# Fitting a helical minibinder to the chi subunit of DNA polymerase III

How does a binder grip a surface where greasy rings lie beside exposed backbone and acidic side chains? Covering the rings is favorable, but polar groups stripped of water need new partners. This site on DNA polymerase III subunit chi, from Pseudomonadota, poses that problem to a 63-residue minibinder. All structures and binding outcomes here come from computation, and none is measured.

Target sequence: MSKSPLEIRFYHLITTPLEKALPKLLEKIIAQGRRVLILTDSEEQTESLAIQLWTYHPNAFLPHGTHKDGHEKEQPIFLTSLEENPNDAEILIVLNGKHPKFIETFKQVFYVFEDMESTKKTSAAELWENYQSKPYLLSYWMQKSDGSWEKTKEKTS

Starting binder: DDDEDEDDKKEKKKAIKQYLKLLKFTYKMVRTSNGDPKVKKEREKKLEKLMKIYEKELKELKK

Predicted structure:
Amino acid sequence: MSKSPLEIRFYHLITTPLEKALPKLLEKIIAQGRRVLILTDSEEQTESLAIQLWTYHPNAFLPHGTHKDGHEKEQPIFLTSLEENPNDAEILIVLNGKHPKFIETFKQVFYVFEDMESTKKTSAAELWENYQSKPYLLSYWMQKSDGSWEKTKEKTS
Amino acid sequence: DDDEDEDDKKEKKKAIKQYLKLLKFTYKMVRTSNGDPKVKKEREKKLEKLMKIYEKELKELKK
């Protein structure tokens, strides 16, 4: 019996590559004590991002895992290319630009894509339109030239 | 007043304790993992450094 509508945010990266923006987003989530699932394009991206999360900063670490690491239920951050939720995450980060079938099992969903990714940008626009008829809370965030975020549109009911 | 600082310290201690728990768990996983020994050693060293830093910070906040 869910009381809260699903919140979906679109994070449109302009000046920062995904590899730099993603750790900052994850740091905020982890600081809140929340768990996140990252749905990737492929096992190749899963592995690449997992390595990058070890090395993105010499004095910081975001605890995370993939199927190769195991211990899924202990991971605050889990990366996979499959539609599954083995770490019981409440937040989904979608990197593949596609509507996941299990989307409504999450409390918040973040679509994250770079401006140069034309296919994902087009998909985000289609998803935005398709979600208008759903009882979702929507917001669209564009990165400004200074790296800060601006909410450019929203749907609050 | 110092009461608001005490609430901030209590919240900060809780966050550090939670992060340390995750660091210690990850350290155990890395030590028992099978993989490239060089990568394993580098990850162990990073985790040891971070655990030392945050254990020190937690100790300072207790007093």

The binder's first helix presents Y19, L22, F25, T26, M29 and V30. Its second sets R43, K46, L47, K49 and L50 against target W54 and the loop that follows. Each trial alters the best design so far and is compared with it.

## Trial 1: Y19R and K46I

What happens when tyrosine becomes arginine and lysine becomes isoleucine? The variant is far inferior by the score. Binder Y19 originally touches target P63 and hydrogen-bonds to the F61 backbone, while binder K46 bonds to the backbone of target W54, H57 and A60. Isoleucine's side chain cannot make such bonds, a plausible cost, but the variant has no reliable pose.

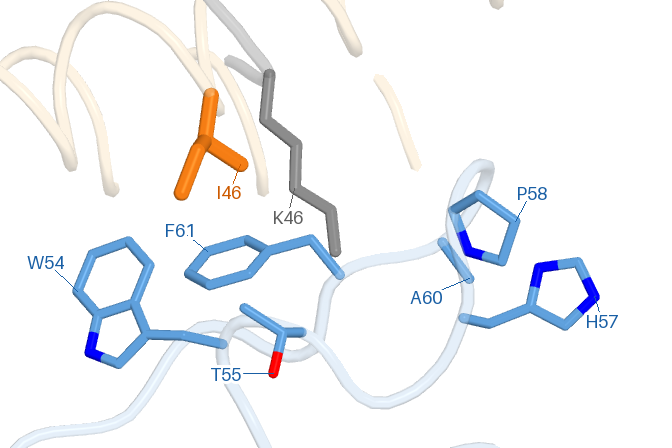
K46I near target W54, H57 and A60, with the old side chain gray, the new one orange and target residues blue. Only one of the repeated predictions is pictured each time, with dashes for its possible hydrogen bonds; a bond that most other predictions lack is treated as absent in the text.

## Trial 2: L23A and K46T

Can threonine replace lysine while a leucine shrinks? By the score, this pair is far inferior. Binder L23 only grazes target F61 to begin with. Threonine is probably too short to reach the backbone that binder K46 holds, though the new contacts are uncertain.

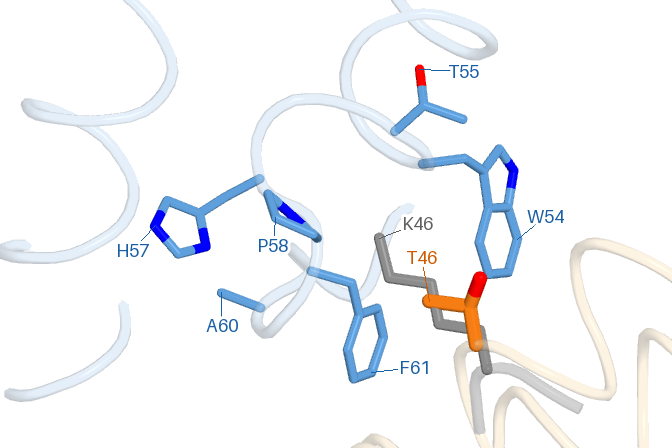
K46T beside target W54, H57 and A60.

## Trial 3: L22E and M29E

How do two glutamates fare on the first helix? They make the design far inferior by the score, with no dependable placement. Binder L22 normally rests on target P63 and P76, and binder M29 on target D69 and H71. Burying charge against prolines, or bringing it near an aspartate, is likely unfavorable.

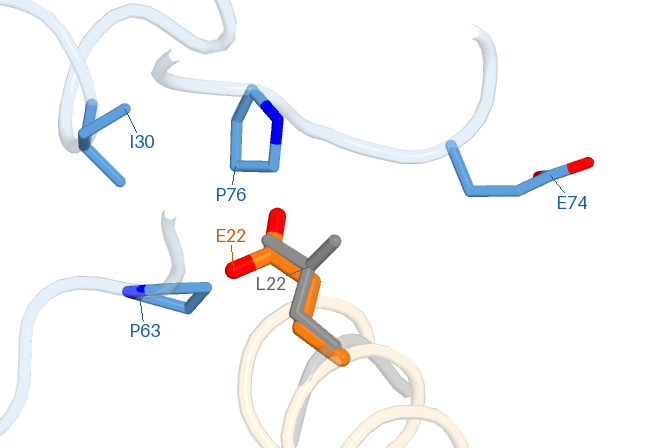
L22E laid onto the earlier pose, near target P63, E74 and P76.

## Trial 4: L47I and L50A

What follows from reshaping one leucine and shortening another? The result is inferior by the score. Binder I47 still meets target W54 and F61, but A50 only brushes target N59 and A60, where leucine covered both along with F61. Elsewhere, some contacts form and others vanish, including binder Y19's with target P63. Reduced coverage of the loop may explain the decline.

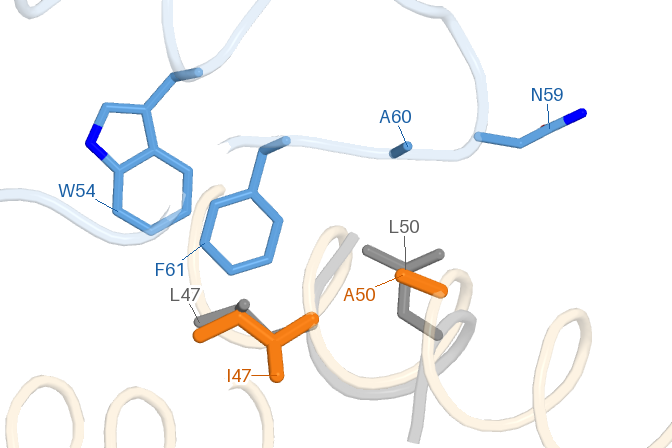
L47I and L50A with target W54, N59, A60 and F61.

## Trial 5: M29F and R43H

Do rings suit two positions held by flexible chains? This variant is far inferior by the score and cannot be placed with confidence. Stiffer side chains may fit poorly where binder M29 lies along target D69 and H71, and binder R43 along target W54.

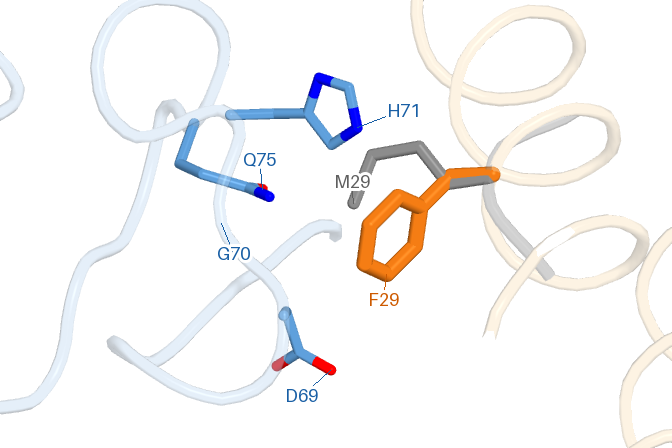
M29F laid onto the earlier pose, beside target D69 and H71.

## Trial 6: L47M and K49E

What about methionine together with a charge reversal? The score rates it far inferior. The changes disturb binder L47's fit against target W54 and F61, and remove the lysine that hydrogen-bonds to target N59. Either could matter, and no trustworthy pose distinguishes them.

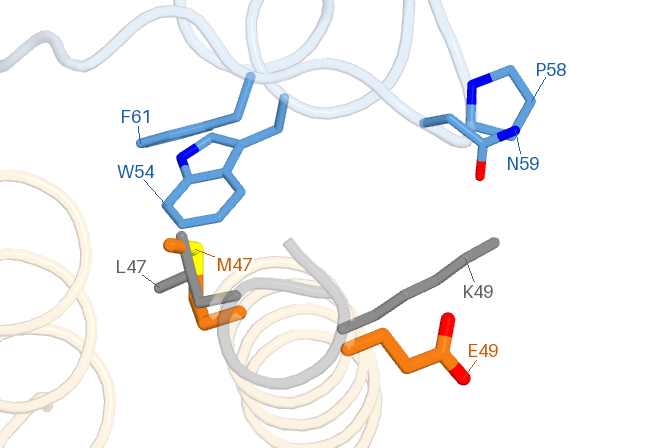
L47M and K49E near target W54, N59 and F61.

## Trial 7: Q18K and L47F

How does a new lysine fare alongside a new phenylalanine? The design is far inferior by the score, and its placement is unresolved. Binder Q18 starts out hardly reaching target G33, so crowding of target W54 and F61 by binder F47 seems the likelier cause.

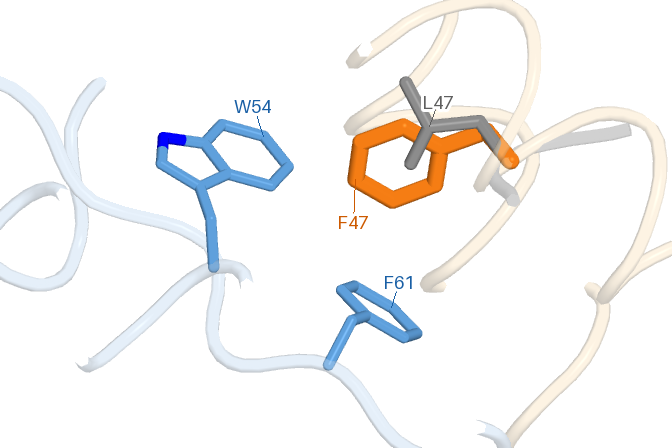
L47F against target W54 and F61.

## Trial 8: L47P and L50S

Can proline and serine stand in for the second helix's interface leucines? They prove far inferior by the score. The leucines cover target W54 and N59 through F61. No clear pose emerges, but proline tends to break helices, and serine offers little nonpolar surface.

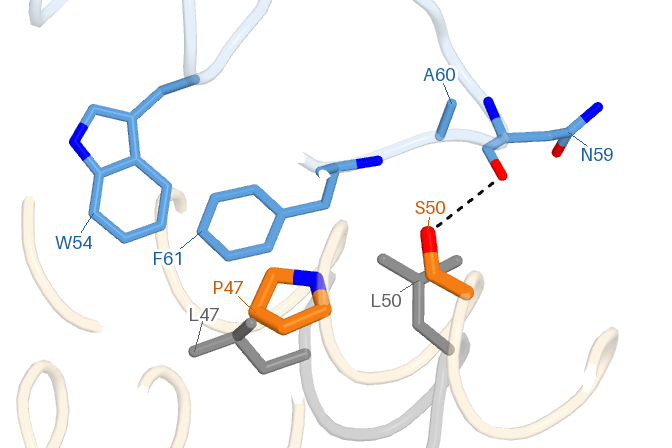
L47P and L50S beside target W54, N59, A60 and F61.

## Trial 9: F25Y and R43I

What comes of adding a hydroxyl and exchanging arginine for isoleucine? By the score, a far inferior design. Binder F25 originally lies against target H71 and E74, where a hydroxyl might lack a partner, and isoleucine may fall short of target W54. The modelled arrangement is too uncertain to confirm either idea.

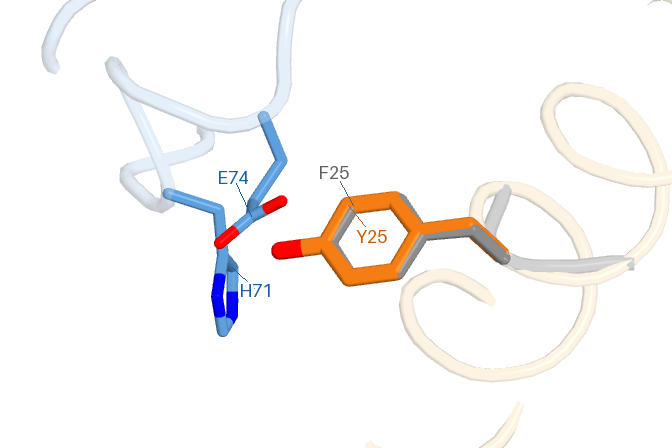
F25Y laid onto the earlier pose, next to target H71 and E74.

## Trial 10: R43Y and K46P

How does the second helix take tyrosine and proline? The combination is far inferior by the score and has no settled pose. It replaces the arginine on target W54 and removes the amine that bonds to the target backbone. Proline may also distort the helix.

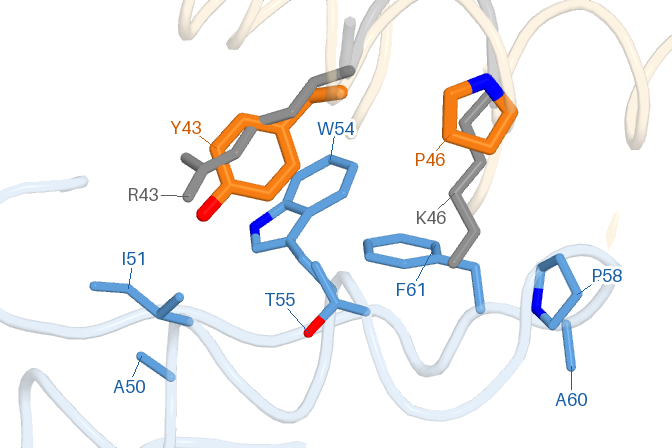
R43Y and K46P laid onto the earlier pose, near target I51, W54 and A60.

## Trial 11: R43H and L50Y

Would histidine and tyrosine complement the target's rings? The score marks them far inferior. Histidine may lose arginine's contact with target W54, and tyrosine may overfill leucine's place against target N59, A60 and F61. Without a credible pose, both remain guesses.

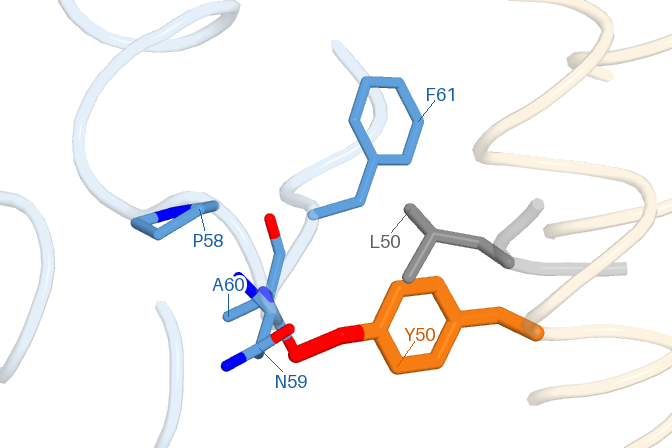
L50Y beside target N59, A60 and F61.

## Trial 12: Y19I and T26I

What if two hydroxyl-bearing residues become isoleucine? The outcome is far inferior by the score, with no firm placement. Binder Y19 gives up its ring and its bond to the target F61 backbone, while binder T26 grows beside target W54 and F61. Added greasiness alone seems insufficient here.

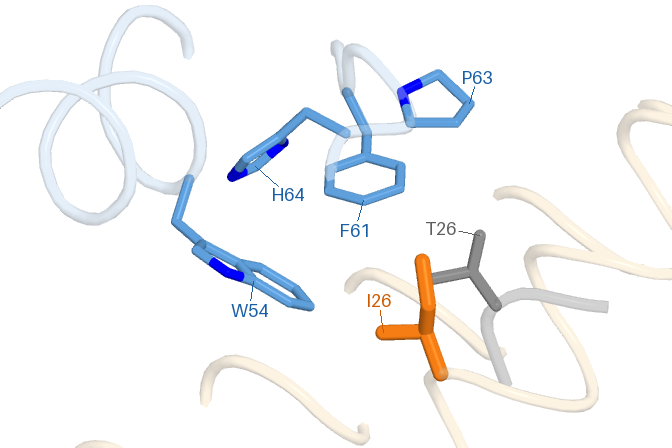
T26I among target W54, F61, P63 and H64.

## Trial 13: L22V and L47I

Are two conservative swaps tolerated? Together they are far inferior by the score, and the pose is doubtful. Binder I47 kept its contacts in trial 4, so suspicion falls on valine, which may be too short to span target P63 and P76.

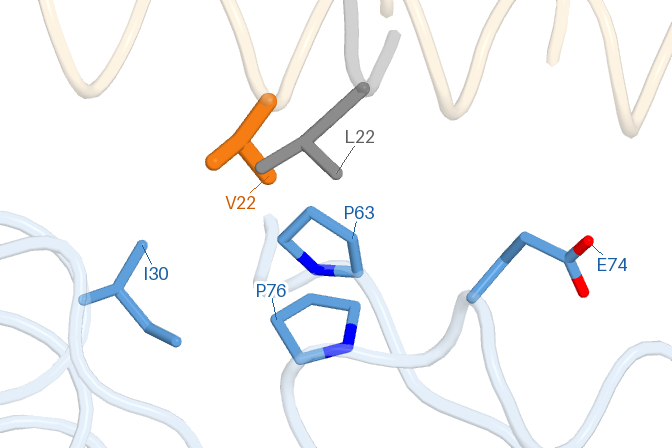
L22V near target P63 and P76.

## Trial 14: R43M and L47V

How do methionine and valine serve on the second helix? This pair is far inferior by the score, leaving the starting binder as the best design so far. Both original residues touch target W54, so its ring may lose cover, although the new geometry is unreliable.

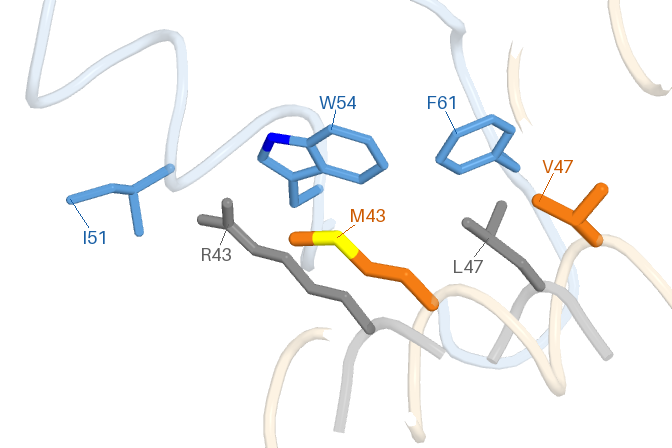
R43M and L47V with target I51, W54 and F61.

## Trial 15: Q18T and T26H

What happens when glutamine becomes threonine and threonine becomes histidine? The design is superior by the score, and both changes carry forward. Binder T26 leaned on target W54 and F61. In its place, H26 lies against target F61 and P63 and hydrogen-bonds to Q75 and the H64 backbone. Binder L23 also settles onto target F61.

Binder T18 makes no lasting contact, so histidine probably contributes most, its ring packing while its nitrogens satisfy polar groups. Neither change is tested alone.

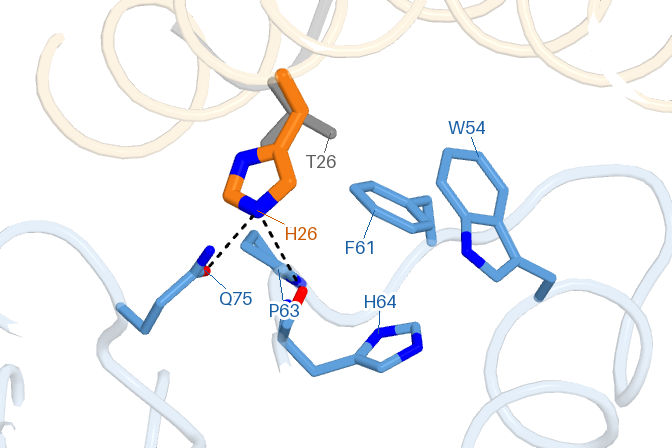
T26H with target F61, P63, H64 and Q75.

## Trial 16: A15L and L23F

Is there room for larger nonpolar residues on the first helix? By the score this variant is superior, and it becomes the best design so far. Binder L15 reaches target A31, where alanine had no stable contact, and binder F23 covers target P63 as well as F61. Binder Y19 gains target I30 but loses its bond to the F61 backbone. The broader nonpolar contact plausibly outweighs that loss.

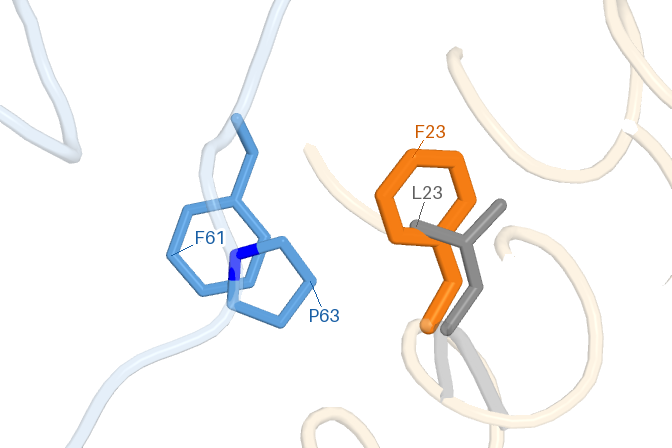
L23F against target F61 and P63.

## Trial 17: Y19H and K49R

What do a smaller ring and a longer basic side chain bring? The result is far inferior by the score, and neither change is kept. Binder H19 merely skims target I30, whereas tyrosine rested on I30 and P63. Binder R49 keeps the bond to target N59 and adds one to the P58 backbone, which apparently cannot repay the lost packing.

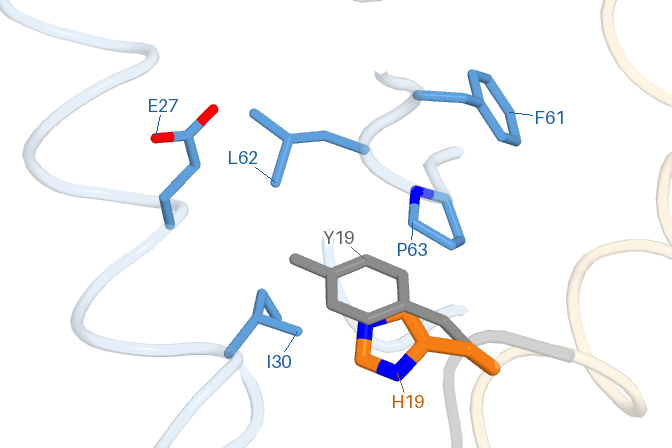
Y19H near target I30, F61 and P63.

## What this target wants from a binder

The best design overall carries A15L, Q18T, L23F and T26H. It is superior to the start by the score, and its interface is predicted with confidence.

Final binder: DDDEDEDDKKEKKKLIKTYLKLFKFHYKMVRTSNGDPKVKKEREKKLEKLMKIYEKELKELKK

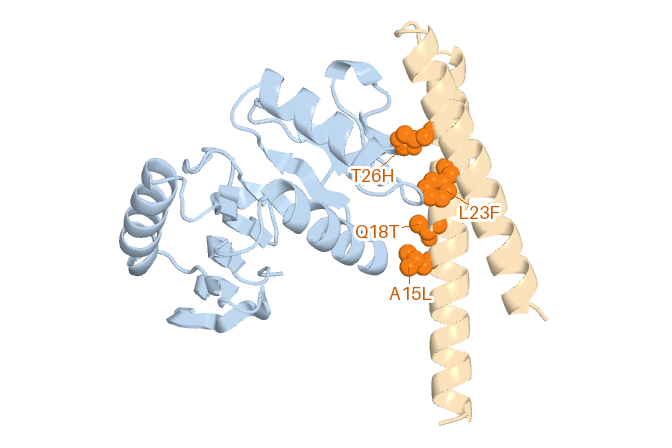
The final complex, with the target pale blue, the binder pale orange and side chains that differ from the start as orange spheres.

On the binder's first helix, the predictions favor broad nonpolar coverage: L15 on target A31, and Y19, L22 and F23 around target P63. They favor histidine at 26, where it both packs and hydrogen-bonds. Binder F25 and M29 flank target H71, and binder V30 meets target W54.

On the second helix, they favor keeping long R43 on target W54, K46's amine at the target backbone, K49 as a donor to target N59, and leucines at 47 and 50 against target F61.

They disfavor acids at binder positions 22, 29 and 49, prolines in the second helix, loss of Y19 or K46, and resizing the leucines at 22, 47 and 50. Because every trial pairs two changes, these preferences for single positions remain inferences.